# Fitting a nanobody to ER membrane protein complex subunit 2

The target is ER membrane protein complex subunit 2, from Mycenaceae: MTSIFAAPKTKRNAARKIHIRRLYDMMNIAIQRNDYVRANRAWSILARCPEVDWKALWTTGVYLVAEGLDDHEKLSSKIDFLRVMMLQRPSDKEIILKELCLRLILSGRYREALDDLELYLPSFPYQDNPILNIYAGLLTLYLAQSPQQGQANGPNPKLMRDAQTYFERAASLQPDFTLAQGYLDLLGTMAGQSQASPSDEDQDEIVSPQSDLPRRKRMRTNLMMQFPA

The starting binder is a nanobody of 122 residues: QVQLQESGGGLVQPGGSLRLSCAASGFNFIDYASSWVRQAPGEGREWVSAINVKDDEPYYADSVKGRFTIARDNVKNTLYLLMDSLKSDDTAVYYCARLVVDDTTGRLKIIWGQGTQVTVSS

Folding the sequences together gives this model.
Amino acid sequence: MTSIFAAPKTKRNAARKIHIRRLYDMMNIAIQRNDYVRANRAWSILARCPEVDWKALWTTGVYLVAEGLDDHEKLSSKIDFLRVMMLQRPSDKEIILKELCLRLILSGRYREALDDLELYLPSFPYQDNPILNIYAGLLTLYLAQSPQQGQANGPNPKLMRDAQTYFERAASLQPDFTLAQGYLDLLGTMAGQSQASPSDEDQDEIVSPQSDLPRRKRMRTNLMMQFPA
Amino acid sequence: QVQLQESGGGLVQPGGSLRLSCAASGFNFIDYASSWVRQAPGEGREWVSAINVKDDEPYYADSVKGRFTIARDNVKNTLYLLMDSLKSDDTAVYYCARLVVDDTTGRLKIIWGQGTQVTVSS
């Protein structure tokens, strides 16, 4: 018989923690099933709980924010949310930057993504993140082939070397990461195709992204991040 | 629906001070964070300050740290940005943005104000 004691605050706190944990698990299951309705309901309850640090749930927040709006508004809101988290969640800044860059790329905001990467990548710990180096390599490769950077007979050779450097860093950081090696192989193929004259060192021979490149490059398009028109 | 309105902008000399305000009206949301965001002509948006509503913890971008102070007035439901030691680089349109849960749908969303112009010029 334990009825002579006041209801322990620890027992009430333990029951509440169990309820919060179950709701958190239900929210994550709903997200995995793309059930936005259930996920939003769970989020609205959890986000109001004083025991829940909503900033620790930023991955869920970025998934849920602006769901139900048109695609452009939705992506823009998710980018804005990640920008808020870059400021308010410094302990996760490296991982948040990775998600931010992904969202910027998906919305076609390539220059912004590369600007953020150029700001952070020179410094620890960002320089040691293989995914951030892959993003920088992809963005630089895209710019090397753009009309604004273009030359008459090929991509910008400086930007192609910069992209290679980024992919080499990623491969060095994680040798089992076949994605980085795949892009290095792609760059080698592009260099072989652009060798029309061994003595040609023209500086203005970059062509905008080449849709007529060999099938190997198009097959790698399924492996590479696609940049929509 | 809810609207945010910034005020307090204007023309000021370098070294001067301004206080920006962001008032909420028509409002049915629960706030989690409030931010000040600025955009200079031809540039991207910069998140300069934020405050966590649950614990009033302030955050500042390095570009404004030590010069700007974010504050809330819960009675007036108003967000402030106190700007001291203003430089020409601070010239921008300043927006408030609030991370909220819409009470009717339970959805997480960001709502934006209209912006107020700050010009620092000698």

The site is mostly helical. The target offers hydrophobic side chains, including W43, W54, V65, F81, V84 and L87, alongside polar or charged ones such as N40, S44, R48, D80 and Q88. Its loops expose backbone for hydrogen bonding. The nanobody meets this surface with its three binding loops, CDR1, CDR2 and CDR3, and with framework residues W47 and W112.

Numbering runs sequentially along each chain rather than following an antibody scheme, and residues belong to the binder unless identified as the target's. All structures and binding effects here are computed estimates, with no experimental test behind them.

## Trial 1

What happens with K to F at position 54 and D to E at position 103? Predicted binding is far weaker, so the starting design stays.

In CDR2, K54 hydrogen-bonds to the backbone of target A47 and C49. Phenylalanine still touches target W54 but cannot donate those bonds. In CDR3, the longer glutamate keeps the charge of D103 yet loses its salt bridge to target R48. Either loss could account for the drop.

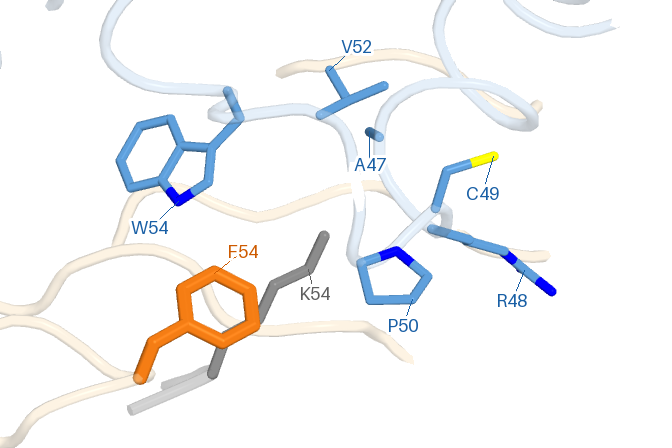
K to F at position 54, with the old side chain gray, the new one orange and target residues, including A47, C49 and W54, blue. Throughout, dashed lines are the polar contacts of just the one model drawn; some don't hold up in repeat predictions, and the text doesn't count them.

## Trial 2

How do D to S at position 103 and L to H at position 108 fare? The pair comes out far behind the starting design in the prediction.

These CDR3 swaps remove the acid paired with target R48 and the leucine resting against target W43, G61 and V65. Losing charge pairing and hydrophobic contact may be costly, but the variant cannot be placed reliably, leaving its contacts unknown.

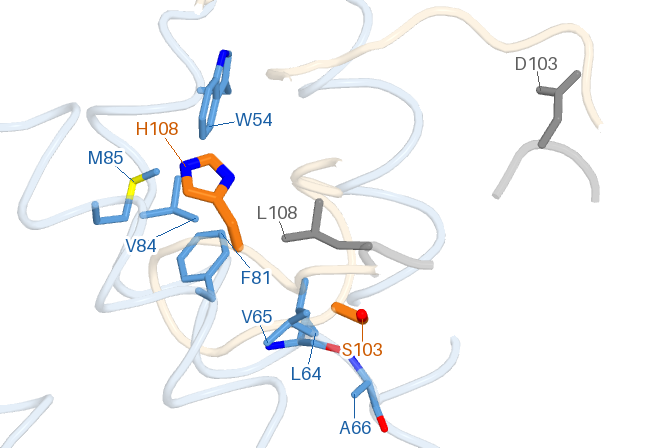
L to H at position 108 and D to S at position 103, overlaid on the earlier design's pose near target V65, A66 and F81.

## Trial 3

What about K to R at position 54 with R to Y at position 107? Predicted binding is about the same, and neither swap is kept.

R54 preserves the lysine's backbone hydrogen bonds and adds one to target V52, which suggests that a positively charged donor suits this spot. In CDR3, Y107 trades a bond to the backbone of target E67 for contact with target Y36, N40, E67 and G68.

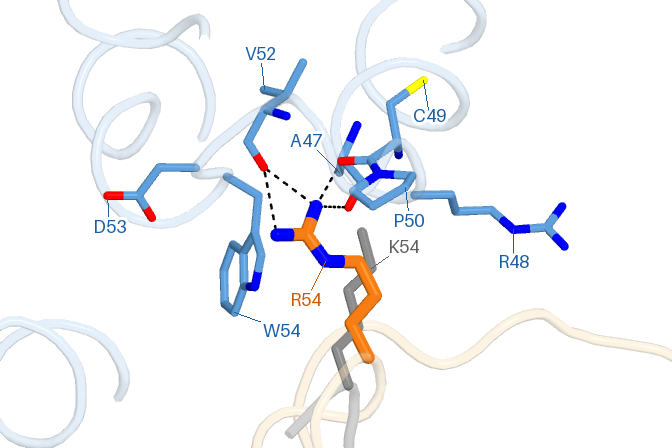
K to R at position 54, beside target A47, C49 and V52.

## Trial 4

What follows from N to T at position 52 and I to V at position 110? This variant underperforms the starting design in silico by a wide margin.

The local contacts do not explain it. In CDR2, T52 settles against target Q88, which asparagine only grazes, while V110 in CDR3 keeps target D80 and F81 and adds V84. Contacts also shift elsewhere, with W47 leaving target D80 and A50 leaving target Q88, so the cost may be indirect.

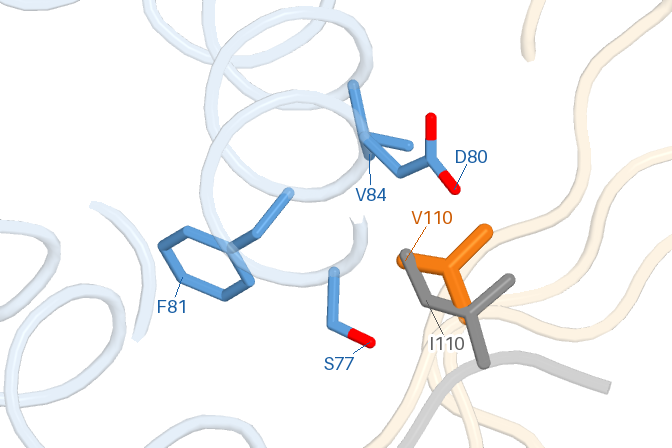
I to V at position 110, with target D80, F81 and V84.

## Trial 5

Does anything change with A to N at position 50 and V to W at position 101? The prediction is essentially level, and the starting design remains.

N50 in CDR2 retains alanine's contacts and adds hydrogen bonds to target Q88 and the backbone of target V84. W101 in CDR3 reaches beyond target S44 to N40 and R41. Extra contacts need not bring a net gain, perhaps because burying polar groups also costs them their bonds to water.

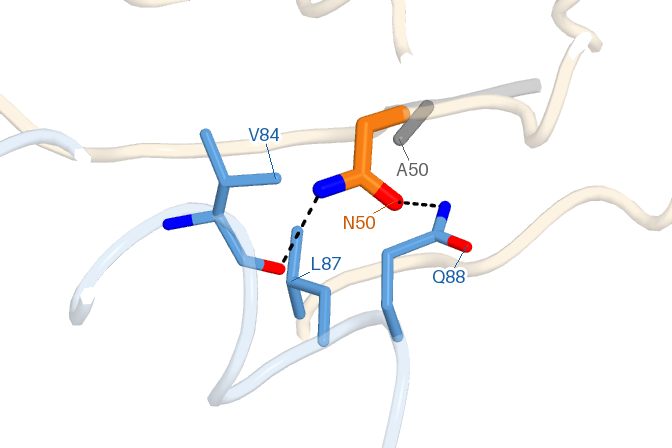
A to N at position 50, near target V84, L87 and Q88.

## Trial 6

Where do A to I at position 33 and I to Y at position 110 lead? The variant is predicted to bind more tightly and becomes the best design so far, carrying both swaps forward.

In CDR1, I33 keeps alanine's contact with target W54 and also reaches target V84. Y110 lies against target D80 and F81, as isoleucine does. Elsewhere, N52 gains a hydrogen bond to target Q88, while Y32 and L99 leave target W54. Larger side chains may fill this mostly hydrophobic patch better, though their contributions cannot be separated.

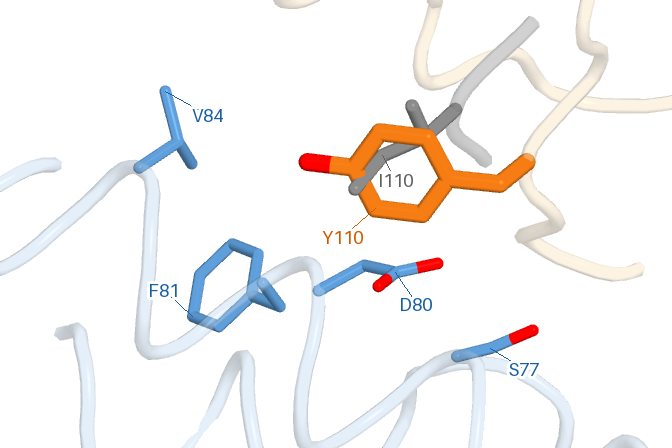
I to Y at position 110, alongside target S77, D80, F81 and V84.

## Trial 7

What is the effect of G to Q at position 106 and K to W at position 109? By the score, they roughly tie with the best design so far and are set aside.

Both sit in CDR3. Q106 replaces glycine's backbone bond to target N40 with contacts to target N40 and R41 and a hydrogen bond to target S44. K109 only brushes target L69, and tryptophan finds no lasting partner for its large ring.

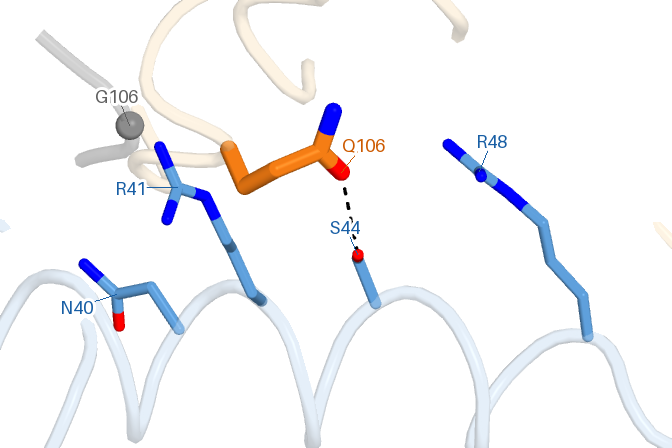
G to Q at position 106, with target N40, R41 and S44.

## Trial 8

How does the design respond to N to S at position 52 and T to I at position 105? It is predicted to bind more weakly, so both swaps are dropped.

N52 touches target W54 and hydrogen-bonds to target Q88, whereas the shorter serine hardly reaches the surface. The salt bridge to target K55 also passes from E57 to D55. Position 105 in CDR3 makes little contact either way, so losing the asparagine seems the likelier cause.

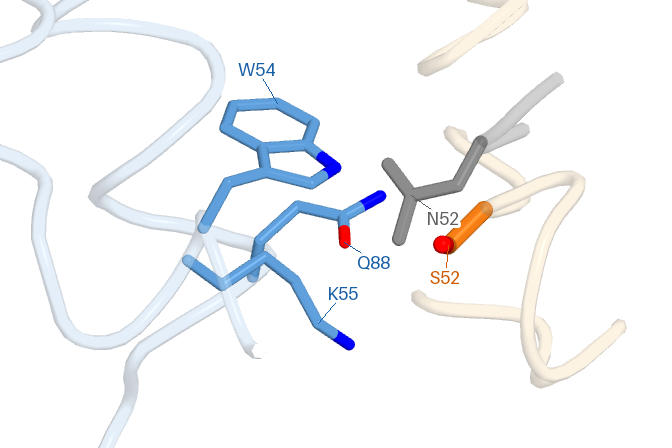
N to S at position 52, beside target W54, K55 and Q88.

## Trial 9

What comes of S to T at position 35 and A to H at position 50? The result is far inferior by the score to the best design so far.

S35 in CDR1 lies just within reach of target V84, and A50 rests against target Q88. Both replacements add bulk, so crowding is possible, although the larger asparagine is tolerated at position 50 in trial 5. With no dependable model of this complex, the cause stays open.

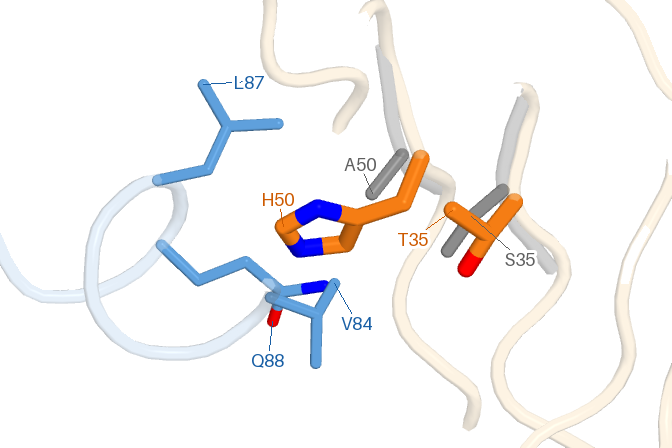
A to H at position 50 and S to T at position 35, superimposed on the earlier design's pose by target V84, L87 and Q88.

## Trial 10

What do V to Y at position 101 and L to T at position 108 do? Together they outperform the best design so far in silico, and both are kept.

V101 only skims target S44, while tyrosine spreads across target N40, R41 and S44. T108 gives up some of leucine's hydrophobic contact but keeps the backbone pairing with target A66. It also hydrogen-bonds to target N40, as G106 loses its own bond there. A broad ring and a small hydroxyl-bearing side chain plausibly suit this polar helix face.

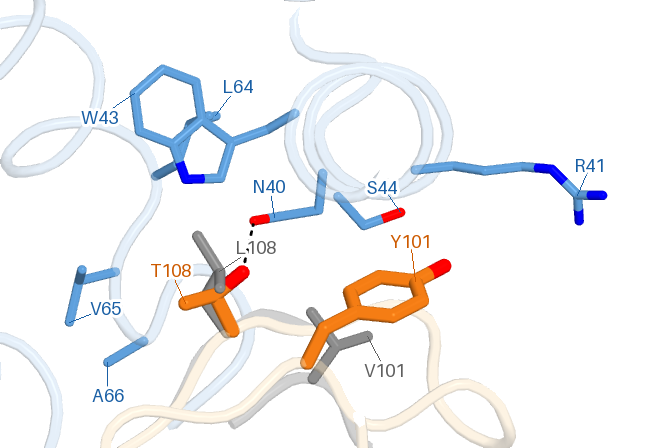
L to T at position 108 and V to Y at position 101, with target N40, R41, S44, V65 and A66.

## Trial 11

How about Y to R at position 59 and Y to K at position 110? Predicted binding is much weaker, and both tyrosines stay.

Y59 in CDR2 lies over target L87 and Q88, while arginine touches target L87 and P90. Y110 covers target S77, D80 and F81, but lysine merely grazes target V84 and forms no salt bridge with target D80. Flat rings appear to fit these surfaces better than flexible, charged chains.

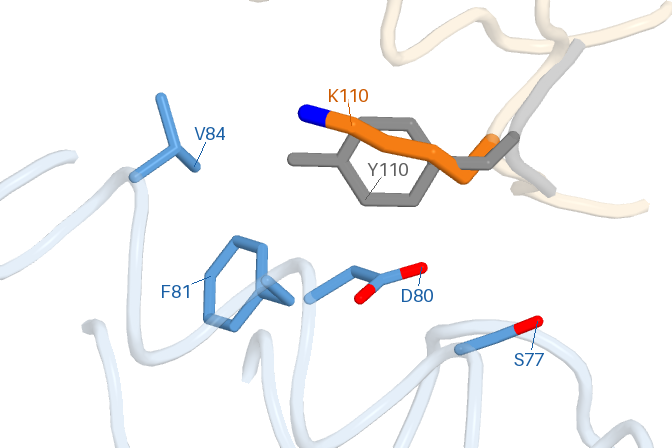
Y to K at position 110, near target S77, D80, F81 and V84.

## Trial 12

What results from S to F at position 35 and L to K at position 99? The variant falls far behind the best design so far in the prediction.

L99 in CDR3 nestles against target V65 and F81, an oily setting where a charge would probably be costly. Phenylalanine may also be too large for the serine's place near target V84. Both ideas rest on the earlier structure, since the variant's binding arrangement is uncertain.

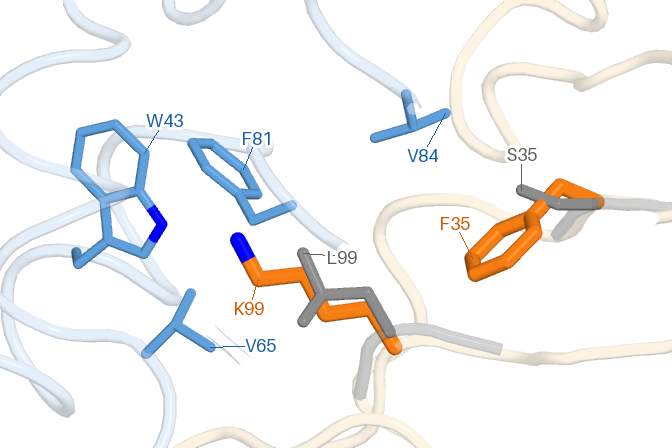
L to K at position 99 and S to F at position 35, laid over the earlier design's pose with target W43, V65, F81 and V84.

## Trial 13

What happens with Y to L at position 32 and E to K at position 57? Predicted binding is stronger, and both swaps join the best design so far.

In CDR1, L32 keeps contact with target W43 and S44 and exchanges target A47 for R48, losing tyrosine's hydrogen bond. In CDR2, K57 gives up the salt bridge to target K55 and finds no steady partner. These changes alone do not explain the gain. It may come from CDR2 settling differently, as N52 gains a hydrogen bond to target W54 and K54 gains contact with target A47 and C49.

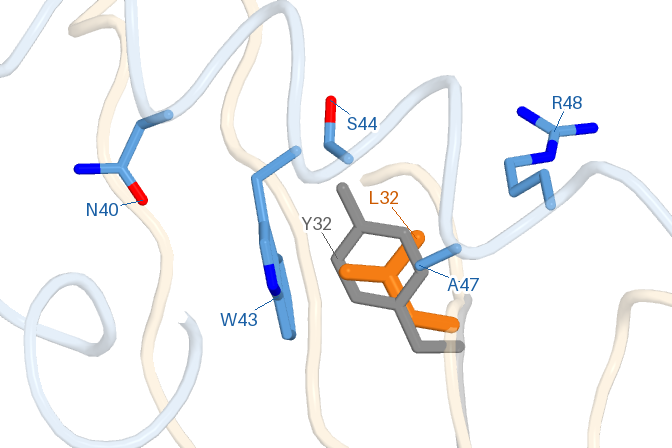
Y to L at position 32, beside target W43, S44, A47 and R48.

## Trial 14

How do I to E at position 30 and Y to Q at position 59 compare with the best design so far? They underperform in silico and are discarded.

I30 in CDR1 leans on target R48, which glutamate scarcely reaches despite its complementary charge. Q59 keeps target L87 but loses target Q88, and the hydrogen bond from N52 to that glutamine goes too. Thinner coverage at either spot could be responsible.

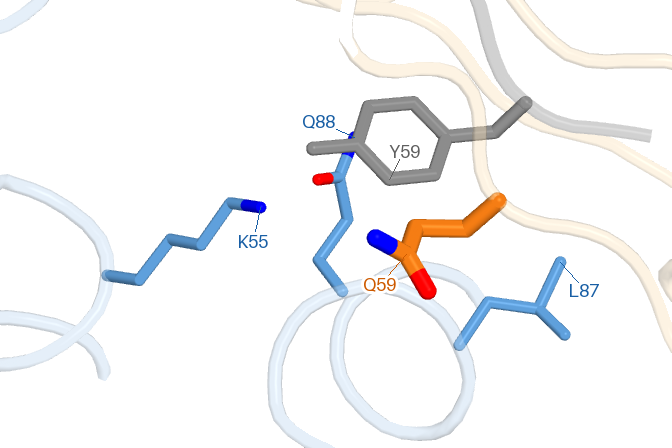
Y to Q at position 59, with target K55, L87 and Q88.

## Trial 15

What about I to R at position 30 with Y to F at position 101? Predicted binding hardly moves, so neither is adopted.

R30 maintains the contact with target R48 but approaches the like charge of target R41. A new salt bridge from D103 to target R41 may offset that. F101 covers target N40, R41 and S44 just as tyrosine does, suggesting that the hydroxyl is dispensable.

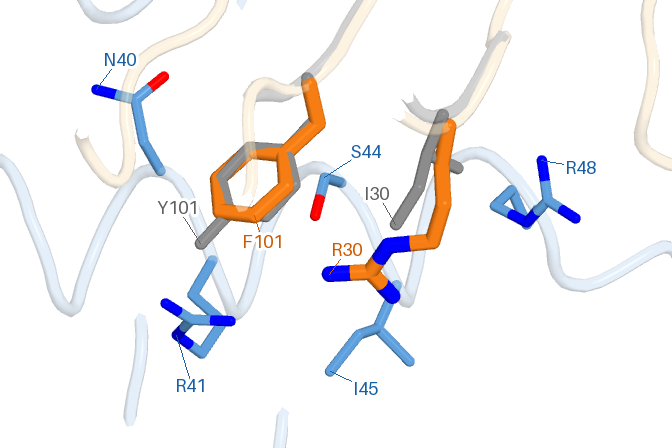
Y to F at position 101 and I to R at position 30, near target N40, R41, S44 and R48.

## Trial 16

Where do R to Y at position 107 and K to V at position 109 leave things? The variant is on a par by the score, and the best design so far is unchanged.

Tyrosine rests on target G68 and L69 much as arginine does. Valine loosens lysine's contact with target L69 and lightly touches target S77. This part of CDR3 seems to accept quite different side chains.

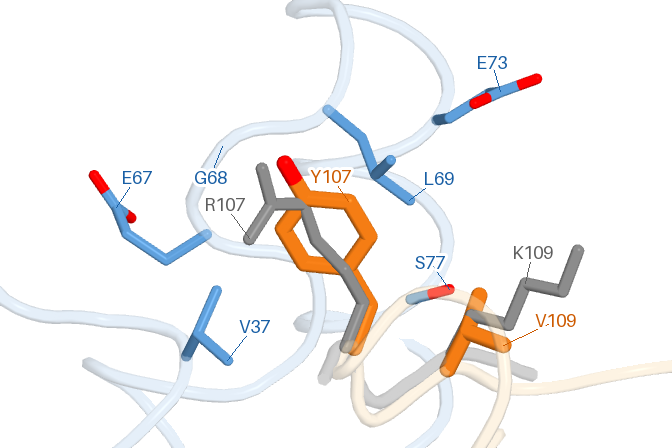
R to Y at position 107 and K to V at position 109, alongside target G68, L69 and S77.

## Trial 17

What follows from S to R at position 35 and Y to F at position 101? The pair is predicted to bind far more weakly than the best design so far.

R35 presses closer to target V84 than serine does and forms a salt bridge with target D80. However, W47 loses target D80 and R83, and Y110 loses target S77. F101 keeps the ring's contacts and is tolerated in trial 15, so the likelier explanation is that the bulky arginine disturbs its neighbors.

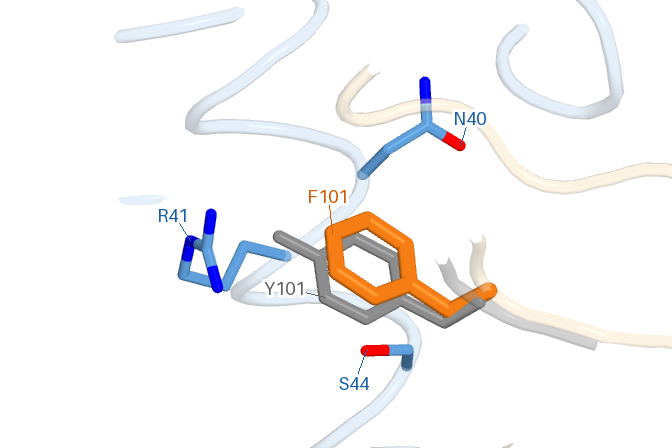
Y to F at position 101, with target N40, R41 and S44.

## The resulting design

The best design overall is the one from trial 13, which comes out far ahead of the start in the prediction and has a confidently modeled interface. It carries I33 and Y110 from trial 6, Y101 and T108 from trial 10, and L32 and K57 from trial 13.

Its sequence is: QVQLQESGGGLVQPGGSLRLSCAASGFNFIDLISSWVRQAPGEGREWVSAINVKDDKPYYADSVKGRFTIARDNVKNTLYLLMDSLKSDDTAVYYCARLVYDDTTGRTKYIWGQGTQVTVSS

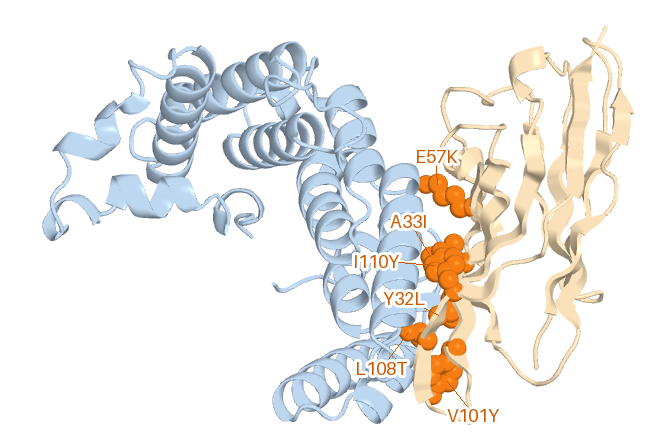
The whole final complex, with the target pale blue, the binder pale orange and the side chains that differ from the start as orange spheres.

## What this target wants from a binder

The predictions favor hydrophobic and aromatic coverage, although paired swaps make each single preference an inference. L32 sits against target W43, I33 against target W54 and V84, and L99 against target W43, V65 and F81. Rings suit position 59 over target L87 and Q88, position 101 over target N40, R41 and S44, and position 110 over target S77, D80 and F81. Framework W47 and W112, never varied, both meet target D80.

The favored designs also have well-placed hydrogen bonds: N52 to target W54 and Q88, lysine or arginine at position 54 to the target's backbone, and T108 to target N40 and A66. Positions 107 and 109 appear more permissive.

The predictions argue against enlarging S35, since every variant that does so falls far behind, even with a new salt bridge. They also disfavor variants that put lysine at position 99 or 110, remove the ring at 59, shorten N52, remove the donor at 54 or replace D103. On this surface, they seem to reward a close overall fit more than any added contact or matching charge.